Client: The target is a TfoX N-terminal domain-containing protein from Actinomycetes: MTAPDSDARALLASRIRALLTTQPNVRERTMFGGVSFMVDERMAVAAGRDGDLLVRTNPDDYQAHLERGAVQAEMGNNRPMGRGWLKVPAAALASESELGFWLEIGLQSGSLRD

The starting antibody Fv, numbered sequentially along each chain, is: VH: EVKLEESGGGLVQPGGSMKLSCAASGFDFDLVALDWVRQSPEKGLEWVAEIEITRVSGAIHYAESVKGRFTVSRDDSKSSVYLQMNSLRAEDTGIYYCSGVLSPYWGQGTLVTVSA VL: QVVLTQSPGIMSASPGEKVTITCSASSSVGRIYWFQQKPGTSPKLWIYSTSKLISGVPARFRGSGSGTSYSLTISRMEAEDAATYYCQQLTSPPKTFGGGTKLEIK

Consultant: None of these binders has been made or tested, so all structures and binding effects are predictions.

Client: HC Glu52 touches target Ser95 and hydrogen-bonds to Glu96's backbone, HC Val56 rests against Arg15 and Ala94, and HC Val101 grazes Glu96 and Ser97. Does HC E52T+V56T+V101Y still hold onto the target as well?

Consultant: No, it is predicted to hold far less well, with no reliable pose. Threonine may be too short for Glu52's hydrogen bond, but any of the three mutations could be responsible.

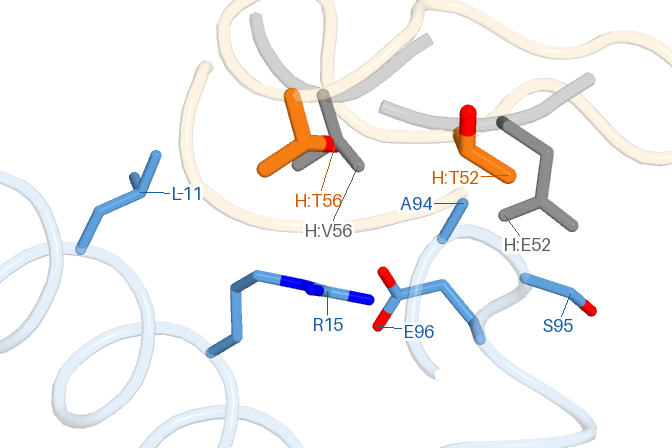
HC E52T+V56T near target Arg15, Ala94, Ser95 and Glu96, with old side chains gray, new ones orange and target residues blue. Throughout, dashed lines are the polar contacts of just the one model drawn; the text counts only contacts that most of the models share.

Client: LC Tyr48, in the framework, hydrogen-bonds to target Gln23. Compared with the template, our best design so far, does LC Y48N improve binding?

Consultant: No, predicted binding declines sharply, and the placement becomes uncertain. Asparagine can hydrogen-bond too, but probably lacks tyrosine's reach and bulk.

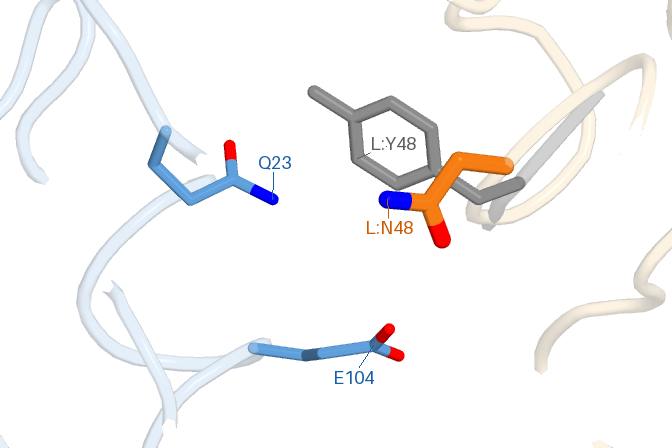
LC Y48N with target Gln23 and Glu104.

Client: HC Ile53 lies against target Arg15. Is HC I53P likely to be harmful?

Consultant: Yes, likely very harmful; no dependable complex emerges. Proline may distort CDR-H2 while removing the branched side chain that covers Arg15.

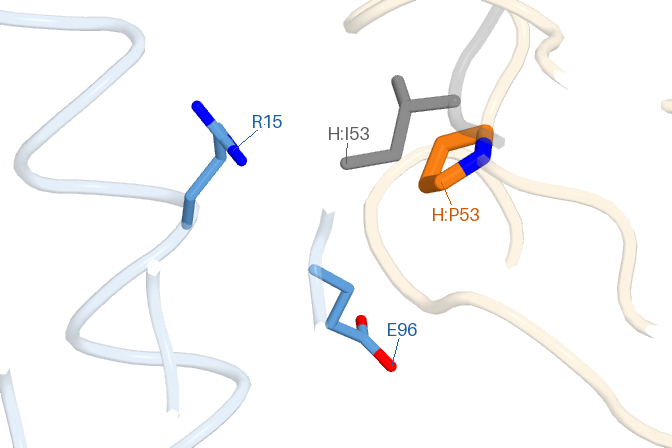
HC I53P with target Arg15 and Glu96.

Client: HC Tyr105 leans on target Thr22. Can HC Y105L be regarded as beneficial?

Consultant: No, it is computed to be strongly detrimental, leaving no convincing pose. Hydrophobicity alone seems insufficient here; the ring or its hydroxyl may matter.

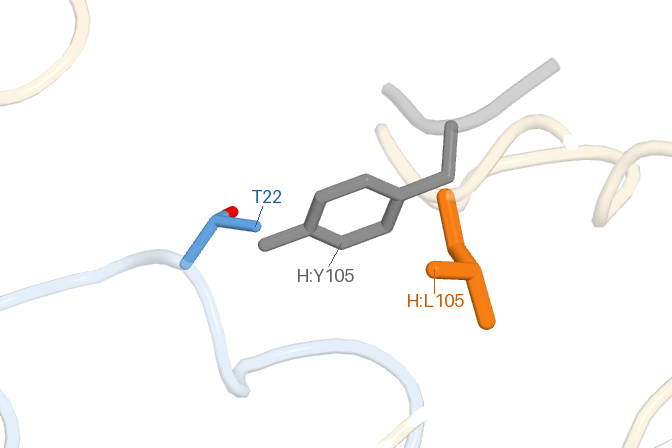
HC Y105L with target Thr22.

Client: HC Leu31 touches target Ser14, HC Val101 skims Glu96 and Ser97, and LC Thr91's backbone hydrogen-bonds to Arg68. Does HC L31M+V101I with LC T91I disrupt association?

Consultant: Yes, modelled association is severely disrupted. Without a trustworthy pose, contacts cannot explain why.

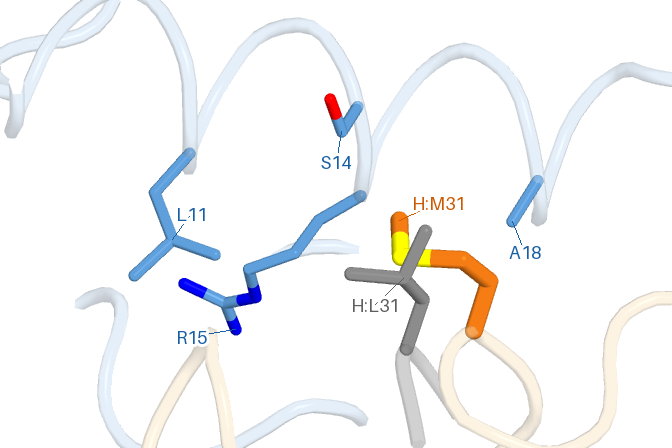
HC L31M with target Leu11, Ser14, Arg15 and Ala18.

Client: Is HC L31E+V101I+Y105V tolerated without loss of affinity? The originals meet target Ser14, the edge of Glu96 and Ser97, and Thr22, respectively.

Consultant: No, much predicted affinity is lost, along with any clear placement. Removing HC Tyr105 is a plausible cause, given Y105L, though the other mutations may contribute.

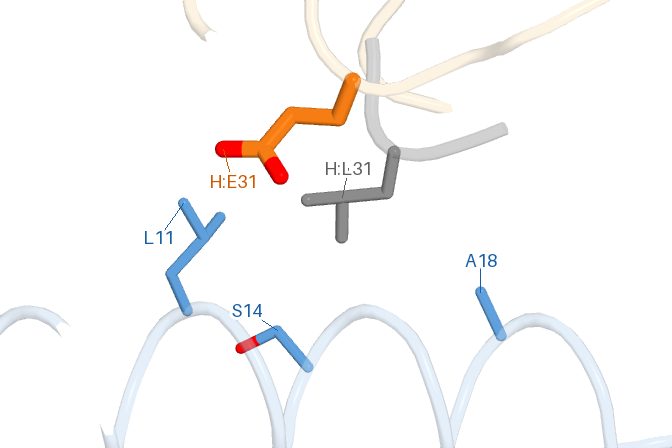
HC L31E with target Leu11, Ser14 and Ala18.

Client: HC Arg55 contacts target Leu11, LC Tyr33 hydrogen-bonds to Glu104, and LC Ser49 brushes Glu104 and Gln108. Does HC R55T with LC Y33F+S49D hold on as well as the template?

Consultant: No, its expected grip is far weaker and its pose unresolved. Phenylalanine lacks the bonding hydroxyl, and aspartate could repel Glu104, but neither effect is isolated.

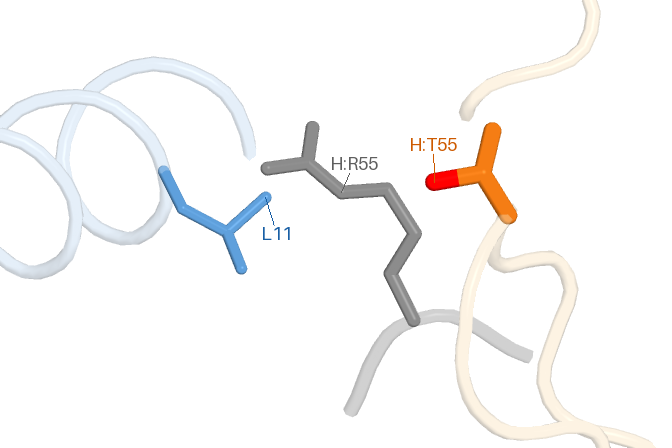
HC R55T with target Leu11.

Client: HC Arg55 meets target Leu11, HC Val101 hardly reaches Glu96 and Ser97, and LC Tyr48 bonds to Gln23. Does HC R55N+V101L with LC Y48L improve binding?

Consultant: No, computed binding drops steeply, with no credible pose. Leucine cannot hydrogen-bond to Gln23, which fits a need for LC Tyr48 without clearing the HC mutations.

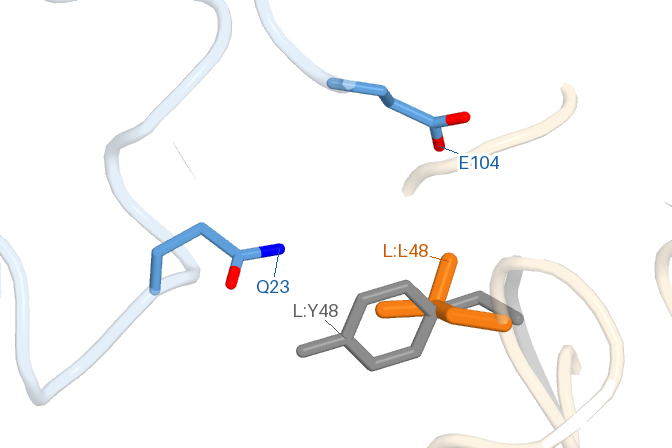
LC Y48L with target Gln23 and Glu104.

Client: HC Glu52 bonds to target Glu96's backbone despite their like charges, LC Lys52 grazes Gln108, and LC Thr91's backbone bonds to Arg68. Is HC E52R with LC K52N+T91S likely to be harmful?

Consultant: Yes, likely very harmful, with no settled pose. Arginine complements Glu96's charge, but cannot accept a backbone hydrogen bond as glutamate can. That may matter, although the LC mutations confound the comparison.

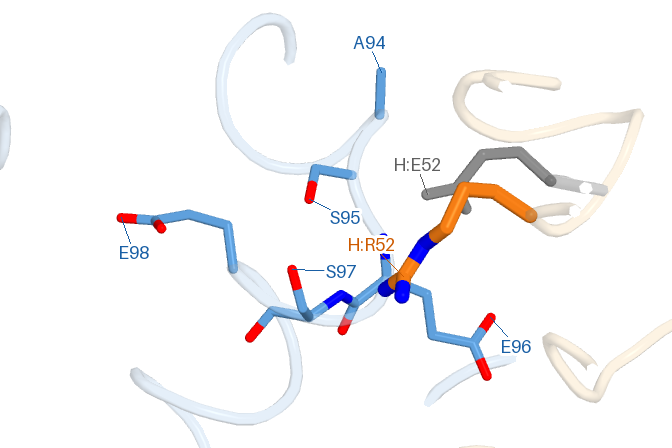
HC E52R with target Ala94 through Glu98.

Client: HC Leu31 touches target Ser14, LC Gly30 has no lasting contact, and LC Lys52 skims Gln108. Can HC L31A with LC G30D+K52N be regarded as beneficial?

Consultant: Yes, it is predicted to be beneficial and becomes the template. HC Ala31 fits against target Ser14 and Arg15. LC Asp30 forms a salt bridge with Arg68 and touches Phe101, while LC Asn52 hydrogen-bonds to Glu104.

The pose shifts: LC Arg31 gains hydrogen bonds to target Ser97 and contact with Phe101, while HC Ala33 and Glu52 lose their bonds to Glu96. The new polar pairings plausibly outweigh those losses, but no mutation earns credit alone.

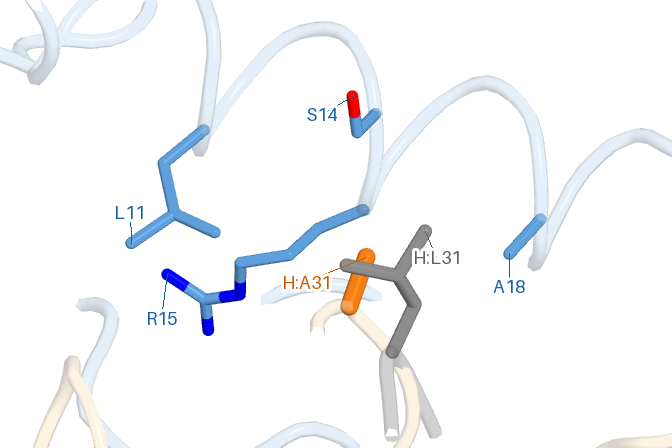
HC L31A with target Leu11, Ser14, Arg15 and Ala18.

Client: LC Ile54 rests on target Thr22, whereas HC Thr54 and LC Pro93 make no consistent contact. Does HC T54P with LC I54V+P93Y disrupt association?

Consultant: No, modelled association is promoted, and this candidate is the new template. LC Val54 keeps the Thr22 contact, HC Pro54 and LC Tyr93 stay off the target, and HC Val56 now reaches Leu11. Proline might steady CDR-H2, but the contacts explain little.

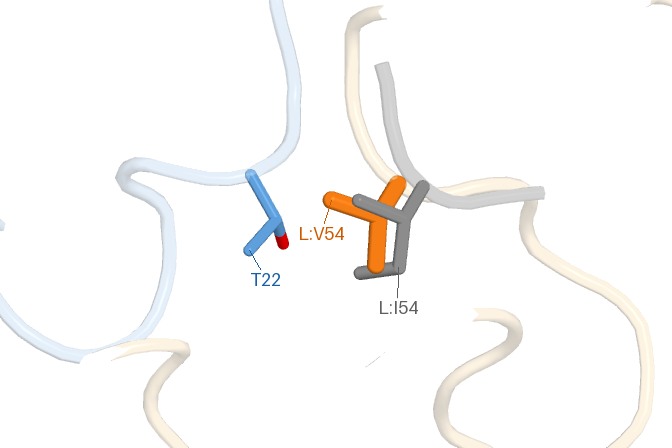
LC I54V with target Thr22.

Client: HC Glu52 and Val101 now press on target Glu96, and LC Leu90 touches Ser97, bonding through its backbone. Is HC E52L+V101P with LC L90F tolerated without loss of affinity?

Consultant: No, predicted affinity falls heavily, and no reliable pose remains. Proline could bend CDR-H3 or phenylalanine crowd Ser97; any relief from removing Glu52's charge appears insufficient.

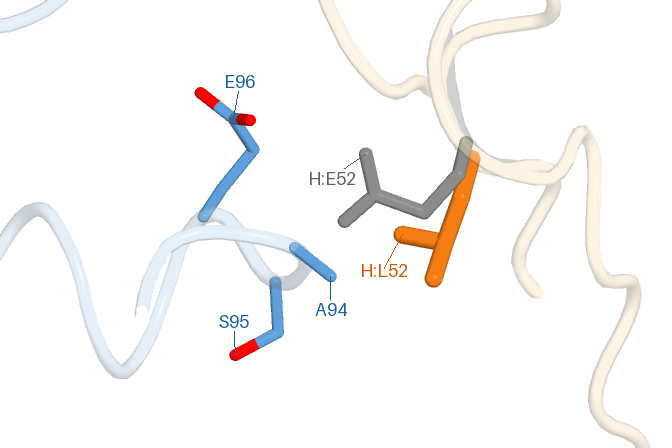
HC E52L with target Ala94, Ser95 and Glu96.

Client: HC Pro104 sits against target Thr22. Does HC P104A still hold on as well?

Consultant: Yes, and even better by prediction, so it becomes the template. Ala104 makes no stable contact itself, but HC Ala33 regains its backbone bond to target Glu96, and HC Val101 trades Glu96 for Leu19. HC Glu52's like-charge encounter with Glu96 disappears, as does HC Asp28's bond to Ser14. Removing proline probably lets CDR-H3 settle more comfortably.

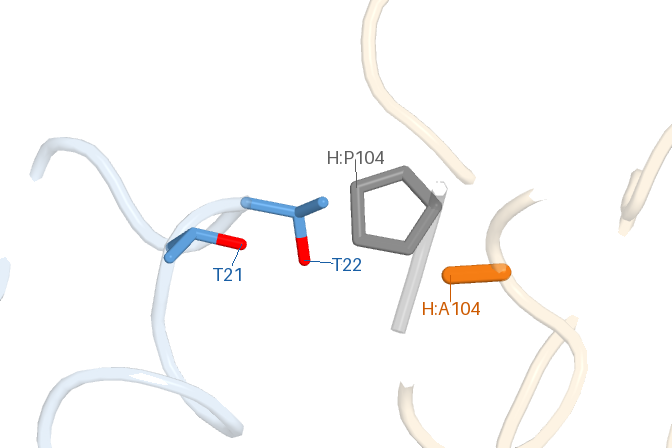
HC P104A with target Thr21 and Thr22.

Client: HC Ala31 meets target Ser14 and Arg15, HC Val101 meets Leu19, and LC Arg31 touches Phe101 and bonds twice to Ser97. Does HC A31Q+V101L with LC R31M improve on the template?

Consultant: No, expected binding declines. HC Gln31 keeps only Ser14, HC Leu101 adds Ala18, and LC Met31 touches Phe101 and Glu104 but loses both Ser97 bonds. HC Tyr105 also loses a bond to Thr21. The extra packing seemingly cannot replace those hydrogen bonds.

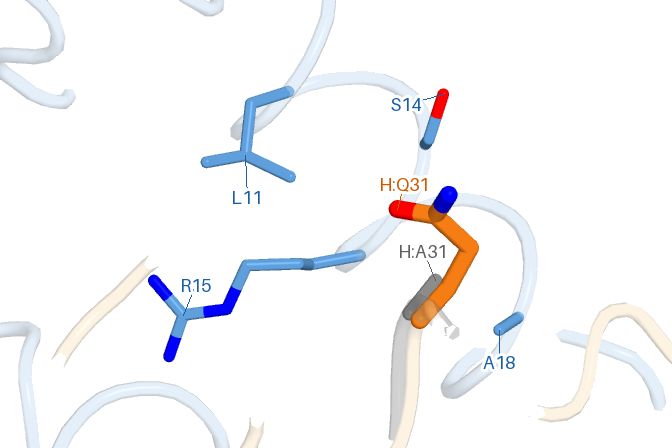
HC A31Q with target Leu11, Ser14, Arg15 and Ala18.

Client: HC Ala31 touches target Ser14 and Arg15, HC Ile53 covers Arg15, and LC Ser49 contacts Glu104. Is HC A31T+I53W with LC S49H likely to be harmful?

Consultant: Yes, likely harmful. HC Thr31 retains both contacts and LC His49 adds Phe101, but HC Trp53 leaves Arg15 for Leu11. Tryptophan may be too bulky for isoleucine's place, though it isn't tried alone.

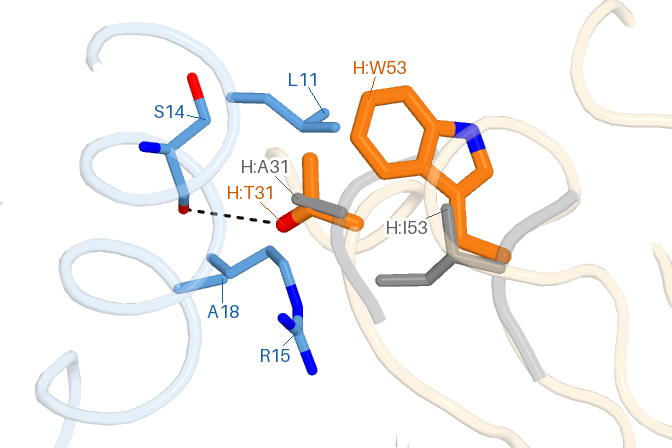
HC A31T+I53W with target Leu11, Ser14, Arg15 and Ala18.

Client: HC Glu52 again bonds to target Glu96's backbone, HC Ile53 lies on Arg15, and LC Tyr93 has no regular contact. Can HC E52L+I53L with LC Y93F be regarded as beneficial?

Consultant: No, it is predicted to be highly detrimental, without a dependable pose. Leucine cannot supply Glu52's hydrogen bond, and isoleucine's particular shape may also matter.

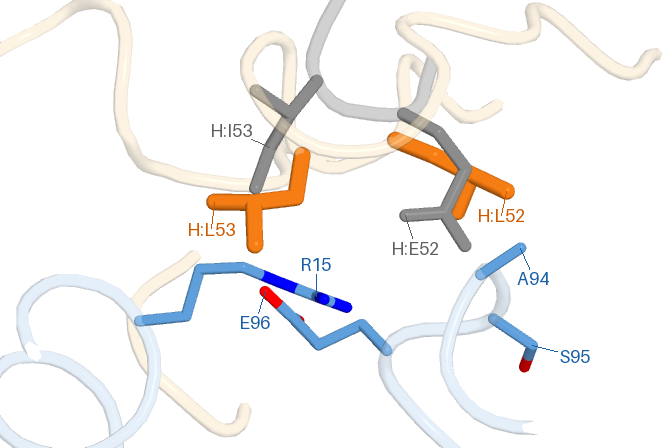
HC E52L+I53L with target Arg15, Ala94, Ser95 and Glu96.

Client: Which design is best overall?

Consultant: The one carrying HC L31A+T54P+P104A and LC G30D+K52N+I54V+P93Y, with a confidently modelled interface and far better predicted binding than the start: VH: EVKLEESGGGLVQPGGSMKLSCAASGFDFDAVALDWVRQSPEKGLEWVAEIEIPRVSGAIHYAESVKGRFTVSRDDSKSSVYLQMNSLRAEDTGIYYCSGVLSAYWGQGTLVTVSA VL: QVVLTQSPGIMSASPGEKVTITCSASSSVDRIYWFQQKPGTSPKLWIYSTSNLVSGVPARFRGSGSGTSYSLTISRMEAEDAATYYCQQLTSYPKTFGGGTKLEIK

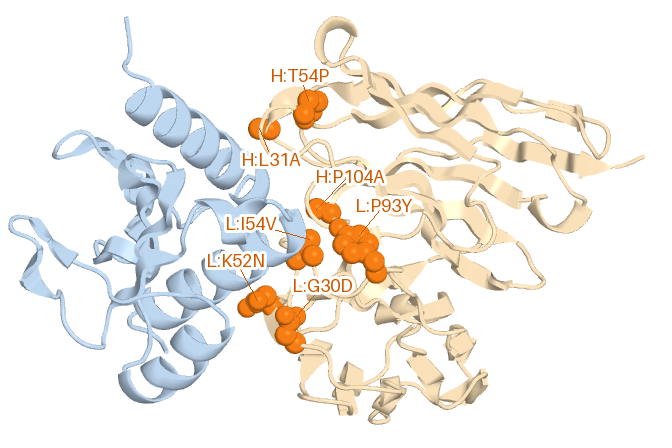
The final complex, with the target pale blue, the binder pale orange and side chains changed from the start as orange spheres.

Client: What does this target want from a binder?

Consultant: Along the target helix from Leu11 to Leu19, the predictions favor compact nonpolar packing from HC Ala31, Ile53, Val56, Val101 and Leu102. Just beyond, they favor hydrogen-bonding tyrosines: HC Tyr105 at target Thr21 and Thr22, and LC Tyr48 at Gln23.

Elsewhere they favor matched polar partners: HC Ala33's backbone and HC Glu52 for target Glu96, LC Arg31 and LC Leu90's backbone for Ser97, LC Asp30 for Arg68, and LC Asn52 for Glu104.

They disfavor proline at HC 53 or 104 and smaller replacements for those two tyrosines. Less certainly, since these mutations come in groups, they argue against enlarging HC Ala31 or Ile53 and replacing HC Glu52 or LC Arg31.